# A nanobody against the putative anti-sigma factor antagonist TM_1442

The surface this nanobody covers on TM_1442, a putative anti-sigma factor antagonist from Megamonas, is made of helices, a short stretch of strand and the loops nearby. It mixes aromatic and aliphatic side chains with polar and charged ones.

Target sequence: MEIRITKNDNLNVISLNGKLDVFGSEQAKKEILDKMTTQENIIIDMSHCNYISNYGLYLLSVIADKAKLLNINAIFVSITDKISEIFYLTGFTDTITLAPTVEDAIKEYALVS

Starting nanobody: EVQLLESGGGEVQPGGSLRLSCAASGFTLSDHDNSWYRQAPGKQREWVSTINDDGRTAYAESVKGRFTISRDNAKNTLYLQMSSLRAEDTAVYYCATEFNIEDDDGVVFSFNYWGQGTLVTVKP

Computed backbone of the complex, before any changes:
């Protein structure tokens, strides 16, 4: 898994490139979940993520829950049609915030002032 | 018929050791990611360790250096060697295998198949 972070004042855009299996998910936990703060909103770009395990789904739910506790936005973007179907069938879409692209997430949720 | 059957649980003193086994049938264990999870009373099920199809291993921070996951492909069996056991390791331990569904686009839909669990109790 390659994780790229583009930082702006109060926004982190995080690109996940590769598999969100147990190994990729543990890396994402260390680089995303463990570093979340009340001062930064996050966008998770999954356009290059072509696989998600059950542990990966769990990690994303914990990120979403932590964002609620910190009162920040965590928005998942650019989900492929097949990953989106998995999210729908598992009921995961009800627990997370989705947008089509990074640009759409920024506009819809006013993430950069 | 897919089946995962855990064994080897029991009561042990602090600092003791146990080896858990998970016998798989109906599929080849080494074609999948195989994991151990545990659930303590009143807590959510938590990940313990994984061995992937290539034999790469990963561990939760709380067990790293004390637990060793391994797989015997000839016996189609997953193992968890637990050592330096602590009271906080008391839980039902579950074997899990990730099953992937591929289509023409190569997208993988995955789900866990779970065993029944085996109880590990570390006495005070």

All structures and binding outcomes described here come from computation, and none is measured. Residues are numbered sequentially along each chain, without an antibody numbering scheme. Each mutant is compared with the baseline, the best design up to that point. The first baseline is the starting nanobody, which cannot be placed on the target with confidence.

## CDR2 and CDR3 against the target's hydrophobic residues

Q: What does T57I, in the binder's CDR2, do?

A: The mutant ranks better and becomes the baseline. Thr57 has no reliable contacts to compare, while Ile57 just grazes target Phe23. A nonpolar side chain may suit that aromatic neighbor, but so light a touch hardly explains the gain.

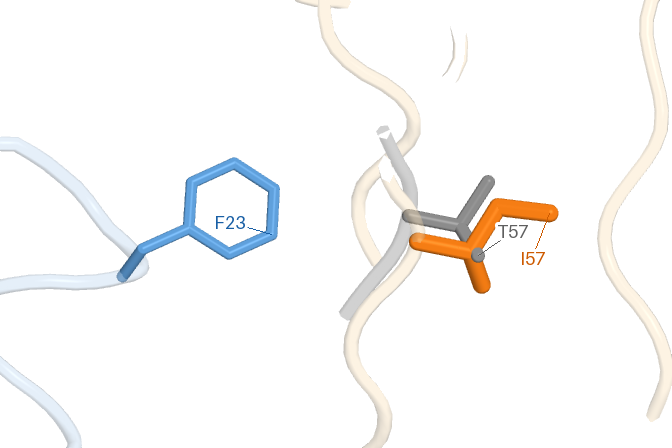
T57I beside target Phe23, with the old side chain in gray, the new one in orange and the target in blue. Dashes in these pictures mark polar contacts in a single prediction; some don't hold up in repeat predictions, and the text doesn't count them.

Q: How does F109Y, in CDR3, fare?

A: It ranks far worse. Phe109 rests against target Leu57 and Ile86, whereas the tyrosine mutant has no dependable placement. The added hydroxyl probably pays a price for leaving water among side chains that cannot hydrogen-bond to it.

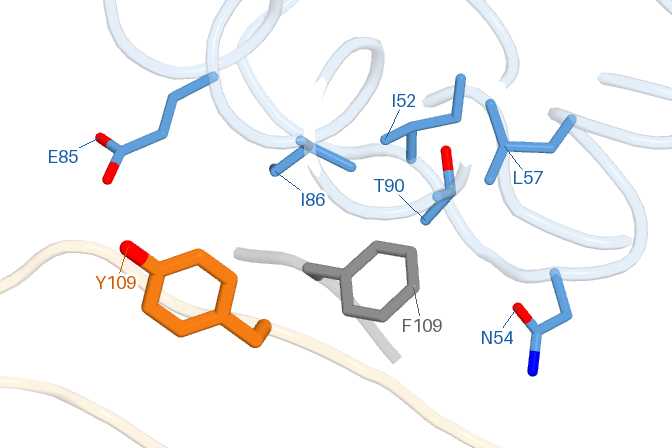
F109Y laid onto the earlier design's pose, with target residues including Leu57, Ile86 and Thr90.

Q: What is the effect of A58V, in CDR2?

A: It is predicted to weaken binding. Ala58 lies against target Phe23, and with valine the binding geometry becomes uncertain. Valine branches right next to the backbone, which may put bulk where there is little room.

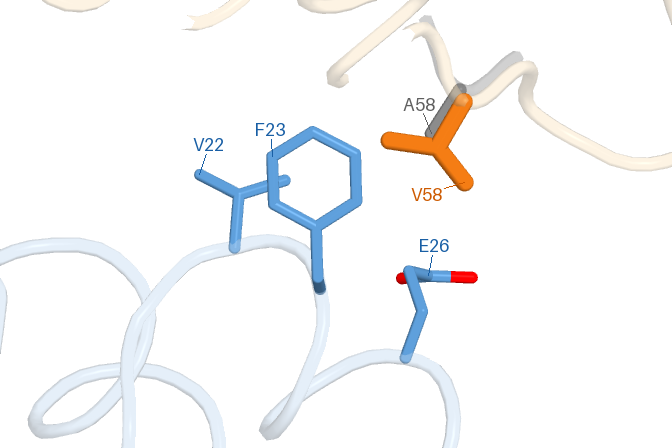
A58V with target Val22, Phe23 and Glu26.

Q: How does R56N, in the same loop, compare?

A: Predicted affinity is lower. Arg56 leans on target Phe23, but the asparagine mutant cannot be positioned reliably. Arginine's long chain and flat guanidinium group can cover an aromatic ring, and asparagine may be too short to do so.

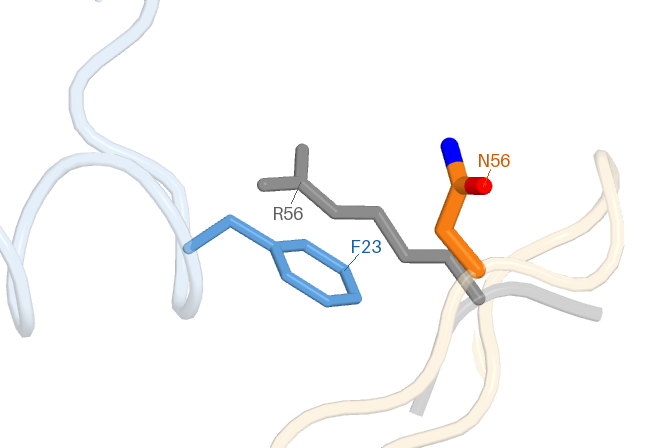
R56N next to target Phe23.

## The Asp21 to Phe23 patch and the target strand

Q: What happens with D33Y, in CDR1?

A: The mutant ranks far better, and the baseline becomes T57I+D33Y. Asp33 has no lasting contact with the target. Tyr33 hydrogen-bonds to target Asp21 and lies against Asp21, Val22 and Phe23, so it plausibly serves both the acidic and the nonpolar parts of this patch. CDR3 gains contacts too: Phe109 meets target Ser53 and Asn54, and Ser110 forms a backbone-to-backbone hydrogen bond with Asn54.

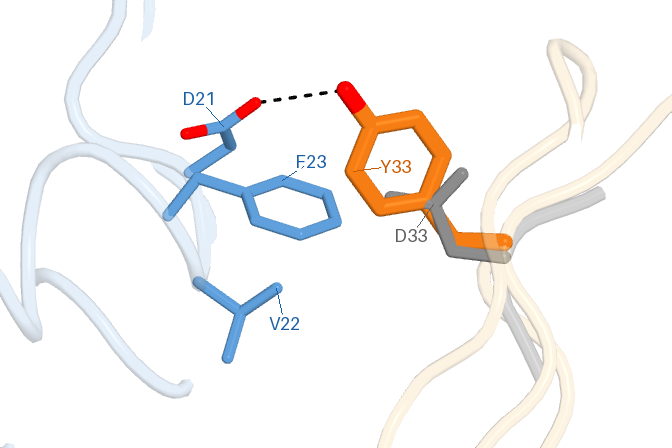
D33Y with target Asp21, Val22 and Phe23.

Q: Where does F109P, in CDR3, rank?

A: It ranks far worse. Phe109 touches target Ile52, Ser53, Asn54, Leu57 and Ile86, while proline meets Leu57, Ile86 and Thr90. Binder Val108 and Ser110 lose their backbone hydrogen bonds to target Ile52, and binder Val107 leaves target Tyr51. Proline's constrained backbone likely spoils the pairing of CDR3 with the target strand.

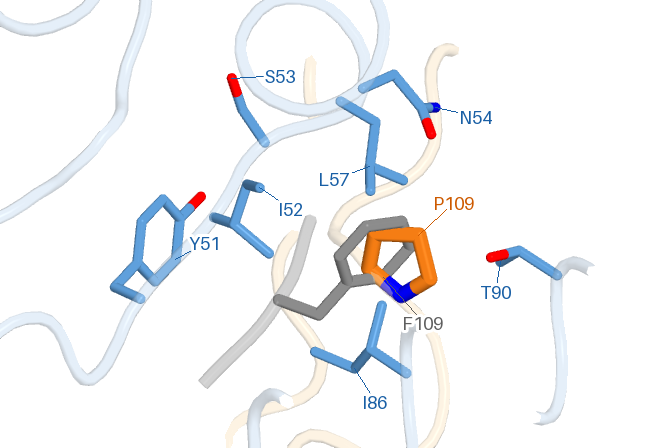
F109P with target Tyr51 through Asn54, Leu57, Ile86 and Thr90.

Q: What does Y33F do in CDR1?

A: It is predicted to be strongly deleterious. The ring still touches target Asp21 and Phe23, but the hydrogen bond to Asp21 and the contact with Val22 disappear, as does a salt bridge from binder Asp103 to target Lys82. Since only the hydroxyl is removed, that group appears central to tyrosine's advantage.

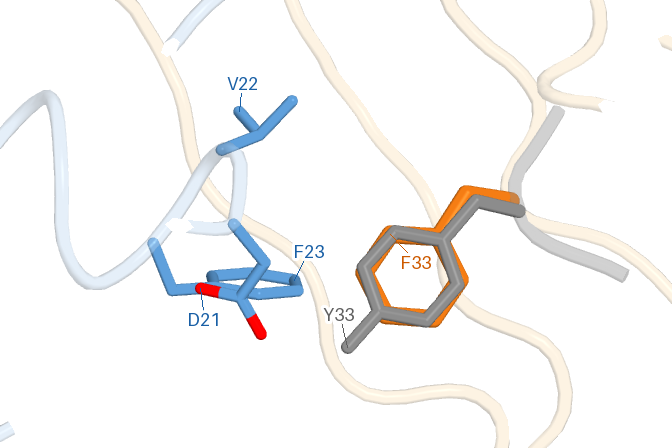
Y33F beside target Asp21, Val22 and Phe23.

Q: How does S110Y, in CDR3, turn out?

A: Predicted affinity is much lower. Ser110 hydrogen-bonds to target Tyr51 and pairs its backbone with those of Ile52 and Asn54. With tyrosine, no trustworthy arrangement of the complex emerges, perhaps because a large ring cannot fit where the backbones run so close.

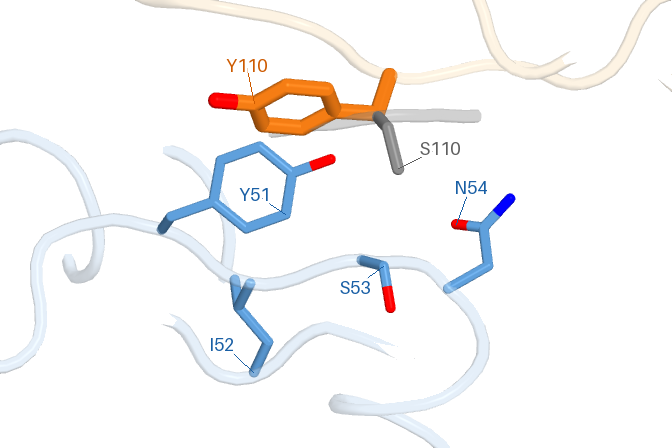
S110Y with target Tyr51, Ile52, Ser53 and Asn54.

Q: What follows from A58L, in CDR2?

A: It is predicted to strengthen binding, and the baseline becomes T57I+D33Y+A58L. Leucine keeps alanine's contact with target Phe23 and also reaches Glu26. Given the result with valine, shape probably matters more than hydrophobicity alone: leucine branches one carbon farther out and extends farther along the target helix.

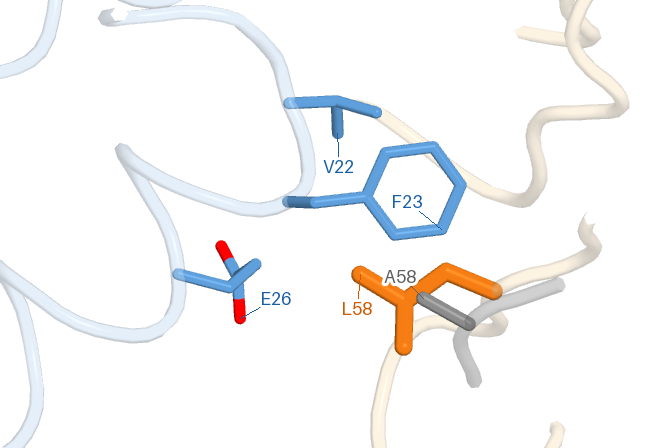
A58L near target Val22, Phe23 and Glu26.

Q: How does Y33N, in CDR1, compare with this baseline?

A: It is computed to be unfavorable. Tyr33 hydrogen-bonds to target Asp21 and rests on Asp21 and Phe23, whereas Asn33 only brushes target Tyr51. Asparagine can donate a hydrogen bond but seems to lack the reach to make this one.

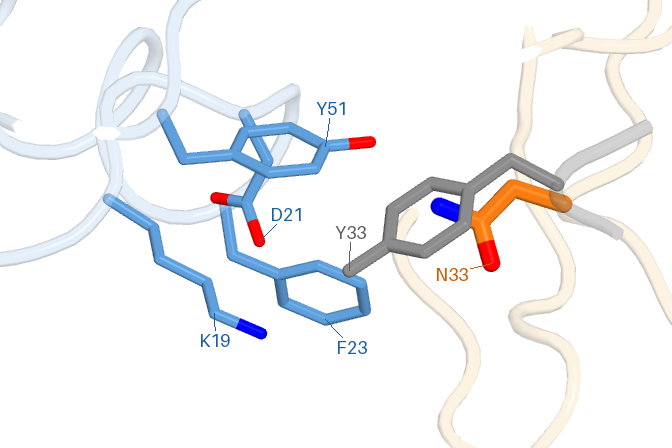
Y33N with target Lys19, Asp21, Phe23 and Tyr51.

Q: What is the result of S110L, in CDR3?

A: The mutant ranks far worse. Leucine touches target Ile52 and Ser53, but serine's backbone hydrogen bonds with Ile52 and Asn54 are gone and the nanobody shifts. Binder Asp103 leaves target Lys82, Val108 loses its bond to Ile52, and Phe109 trades Ile86 for Leu89. Binder Val107 picks up target Glu85, yet the new contacts apparently cannot replace the strand pairing.

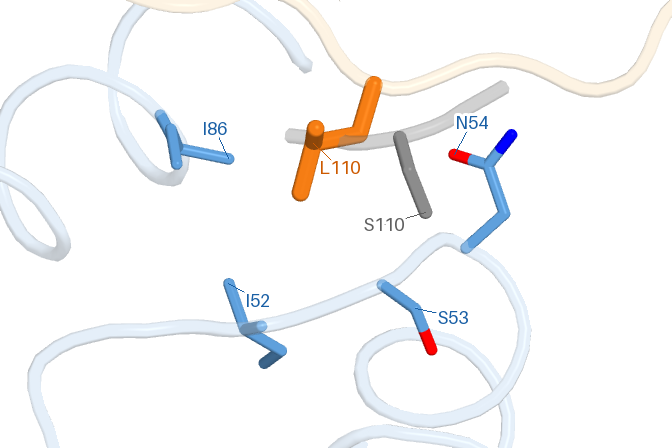
S110L, with the old binder laid onto the new pose, near target Ile52, Ser53, Asn54 and Ile86.

Q: What does S110Y do now that the baseline carries Leu58?

A: It is again computed to be highly unfavorable. Tyr110 lies against target Tyr51 and Ile86 in a displaced pose, without serine's backbone bonds. Binder Glu98 gains a hydrogen bond to target Tyr51 and Val107 meets Glu85, but binder Asp103, Val108 and Phe109 lose the same contacts as in S110L. The ring seems to find room only at its neighbors' expense.

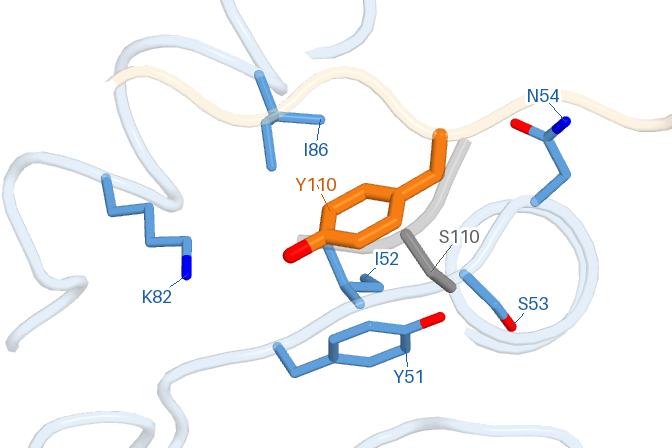
S110Y with target Tyr51 through Asn54, Lys82 and Ile86.

Q: How does Y33V, in CDR1, fare?

A: It is predicted to weaken binding greatly. Valine holds no persistent target contact, so tyrosine's interactions with Asp21 and Phe23 vanish, presumably for want of both length and a hydroxyl. Binder Asp105 replaces Asp103 at target Lys82 and forms a salt bridge there, which does not rescue the mutant.

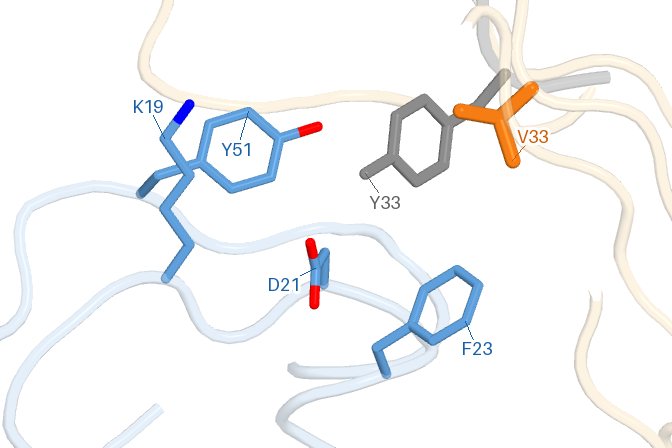
Y33V with target Lys19, Asp21, Phe23 and Tyr51.

## The strand edge and its neighboring helices

Q: What is the effect of V108F, in CDR3?

A: It is predicted to be about neutral, and the baseline keeps valine. Val108 pairs its backbone with target Asn50 and Ile52 and touches Tyr51. Phe108 retains the Ile52 bond, gives up the Asn50 and Tyr51 contacts, and settles against target Lys82 and Ile86. The gains and losses may roughly cancel.

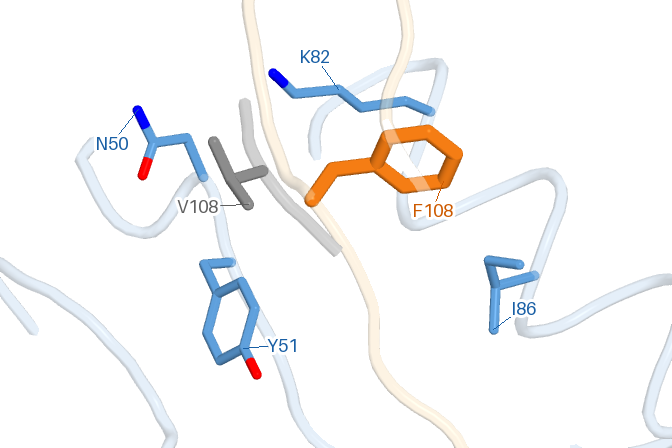
V108F among target Asn50, Tyr51, Lys82 and Ile86.

Q: What happens with T50P, in the binder's CDR2?

A: Predicted affinity is far lower. Thr50 touches target Val22, and proline keeps that contact while adding Tyr55, so the contacts do not explain the drop. One possibility is that proline, which lacks a backbone NH, disturbs the nanobody's own fold.

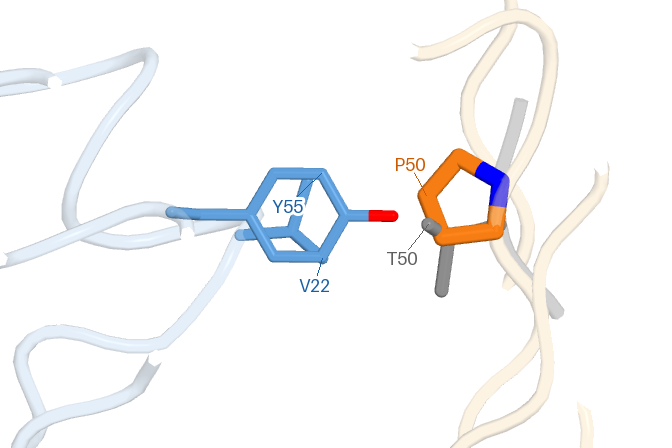
T50P beside target Val22 and Tyr55.

Q: Where does S110D, in CDR3, rank?

A: It ranks worse. Asp110 touches target Ser53 and Asn54 and still hydrogen-bonds with Asn54, but serine's pairing with Ile52 is lost and the nanobody moves. Binder Asp103, Val108 and Phe109 lose their respective links to target Lys82, Ile52 and Ile86. Binder Val107 meets target Glu85, and Asp105 comes close to that same acid, where the like charges may repel.

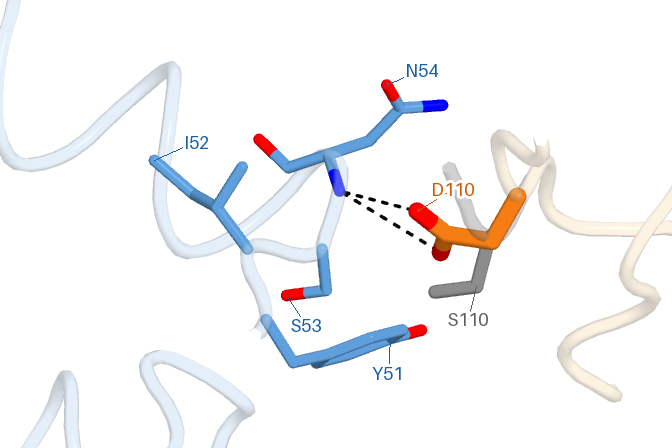
S110D, with the old binder laid onto the new pose, alongside target Tyr51 through Asn54.

Q: What does S110I do at the same position?

A: This substitution is predicted to be severely deleterious. Isoleucine contacts target Tyr51 and Ser53 in place of serine's backbone bonds to Ile52 and Asn54, and binder Val108 also loses its bond to Ile52. The branched side chain probably holds the backbones apart.

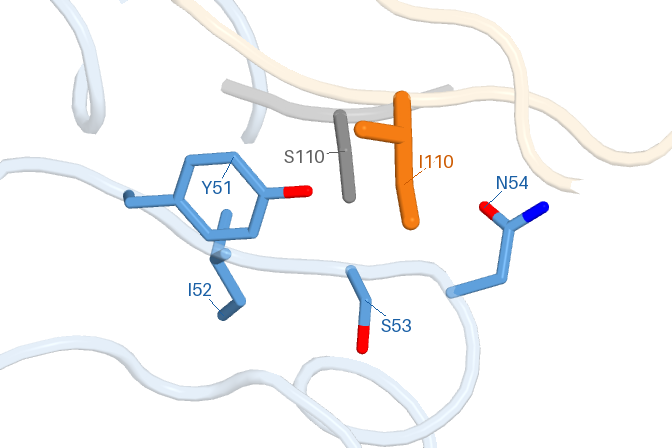
S110I with target Tyr51, Ile52, Ser53 and Asn54.

Q: How does S110F compare?

A: It ranks far worse. Phe110 rests on target Tyr51 and Ile86 and has a backbone hydrogen bond to Asn54, but lacks serine's bond to Ile52. The pose changes, binder Glu98 hydrogen-bonds to target Tyr51, and binder Asp103, Val108 and Phe109 suffer the same losses as in S110D. The resemblance to tyrosine points to bulk as the likely cause.

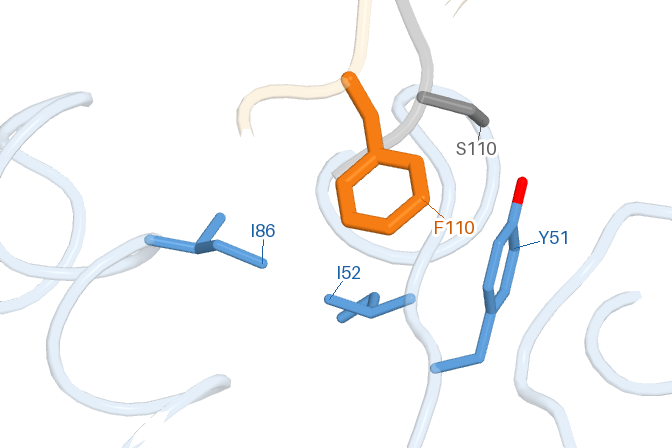
S110F, with the old binder laid onto the new pose, near target Tyr51, Ile52 and Ile86.

## The interface as a whole

The best design is T57I+D33Y+A58L. It ranks far better than the starting nanobody, and its interface is predicted with confidence.

Final sequence: EVQLLESGGGEVQPGGSLRLSCAASGFTLSDHYNSWYRQAPGKQREWVSTINDDGRILYAESVKGRFTISRDNAKNTLYLQMSSLRAEDTAVYYCATEFNIEDDDGVVFSFNYWGQGTLVTVKP

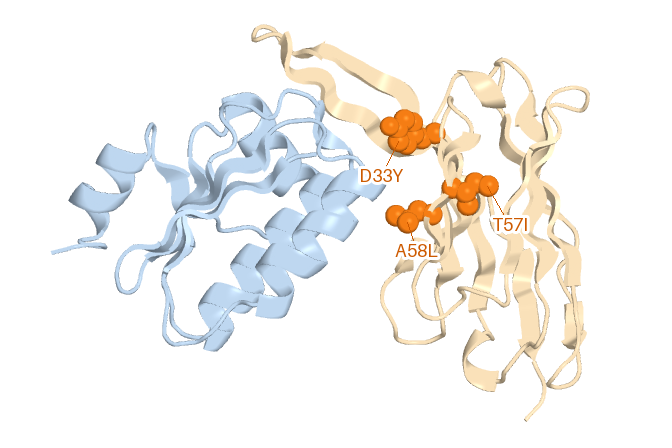
The whole final complex, with the target in pale blue, the binder in pale orange and the side chains of T57I+D33Y+A58L as orange spheres.

Around target Asp21 and Phe23, the predictions favor tyrosine at binder position 33, where it supplies both a ring and a far-reaching hydrogen-bond donor. Aspartate, phenylalanine, valine and asparagine all rank worse, though the contacts do not explain why asparagine costs least. Binder Asn52, Arg56 and Leu58 also gather around Phe23. Arginine is favored over asparagine at 56, leucine over alanine or valine at 58, and isoleucine over threonine at the marginal position 57. Nearby, binder Thr50 covers target Val22, and framework Trp47 lies against target Val22, Glu26 and Tyr55.

Along the target strand, the predictions favor a CDR3 that pairs backbone to backbone, with binder Val108 bonded to target Asn50 and Ile52, and binder Ser110 to Ile52 and Asn54. Position 108 tolerates phenylalanine, but 110 appears to need a small side chain, since every larger replacement tried ranks worse than serine. Phenylalanine is preferred at 109, where it meets target Ile83 and Ile86 in the final design. Binder Val107 on target Asn50 and Asp103 on Lys82 complete this side.

The predictions argue against proline at binder positions 50 and 109, a ring hydroxyl at 109, bulk or negative charge at 110, and loss of the tyrosine hydroxyl at 33. They favor designs that cover the Asp21 to Phe23 patch while keeping CDR3 paired with the target strand.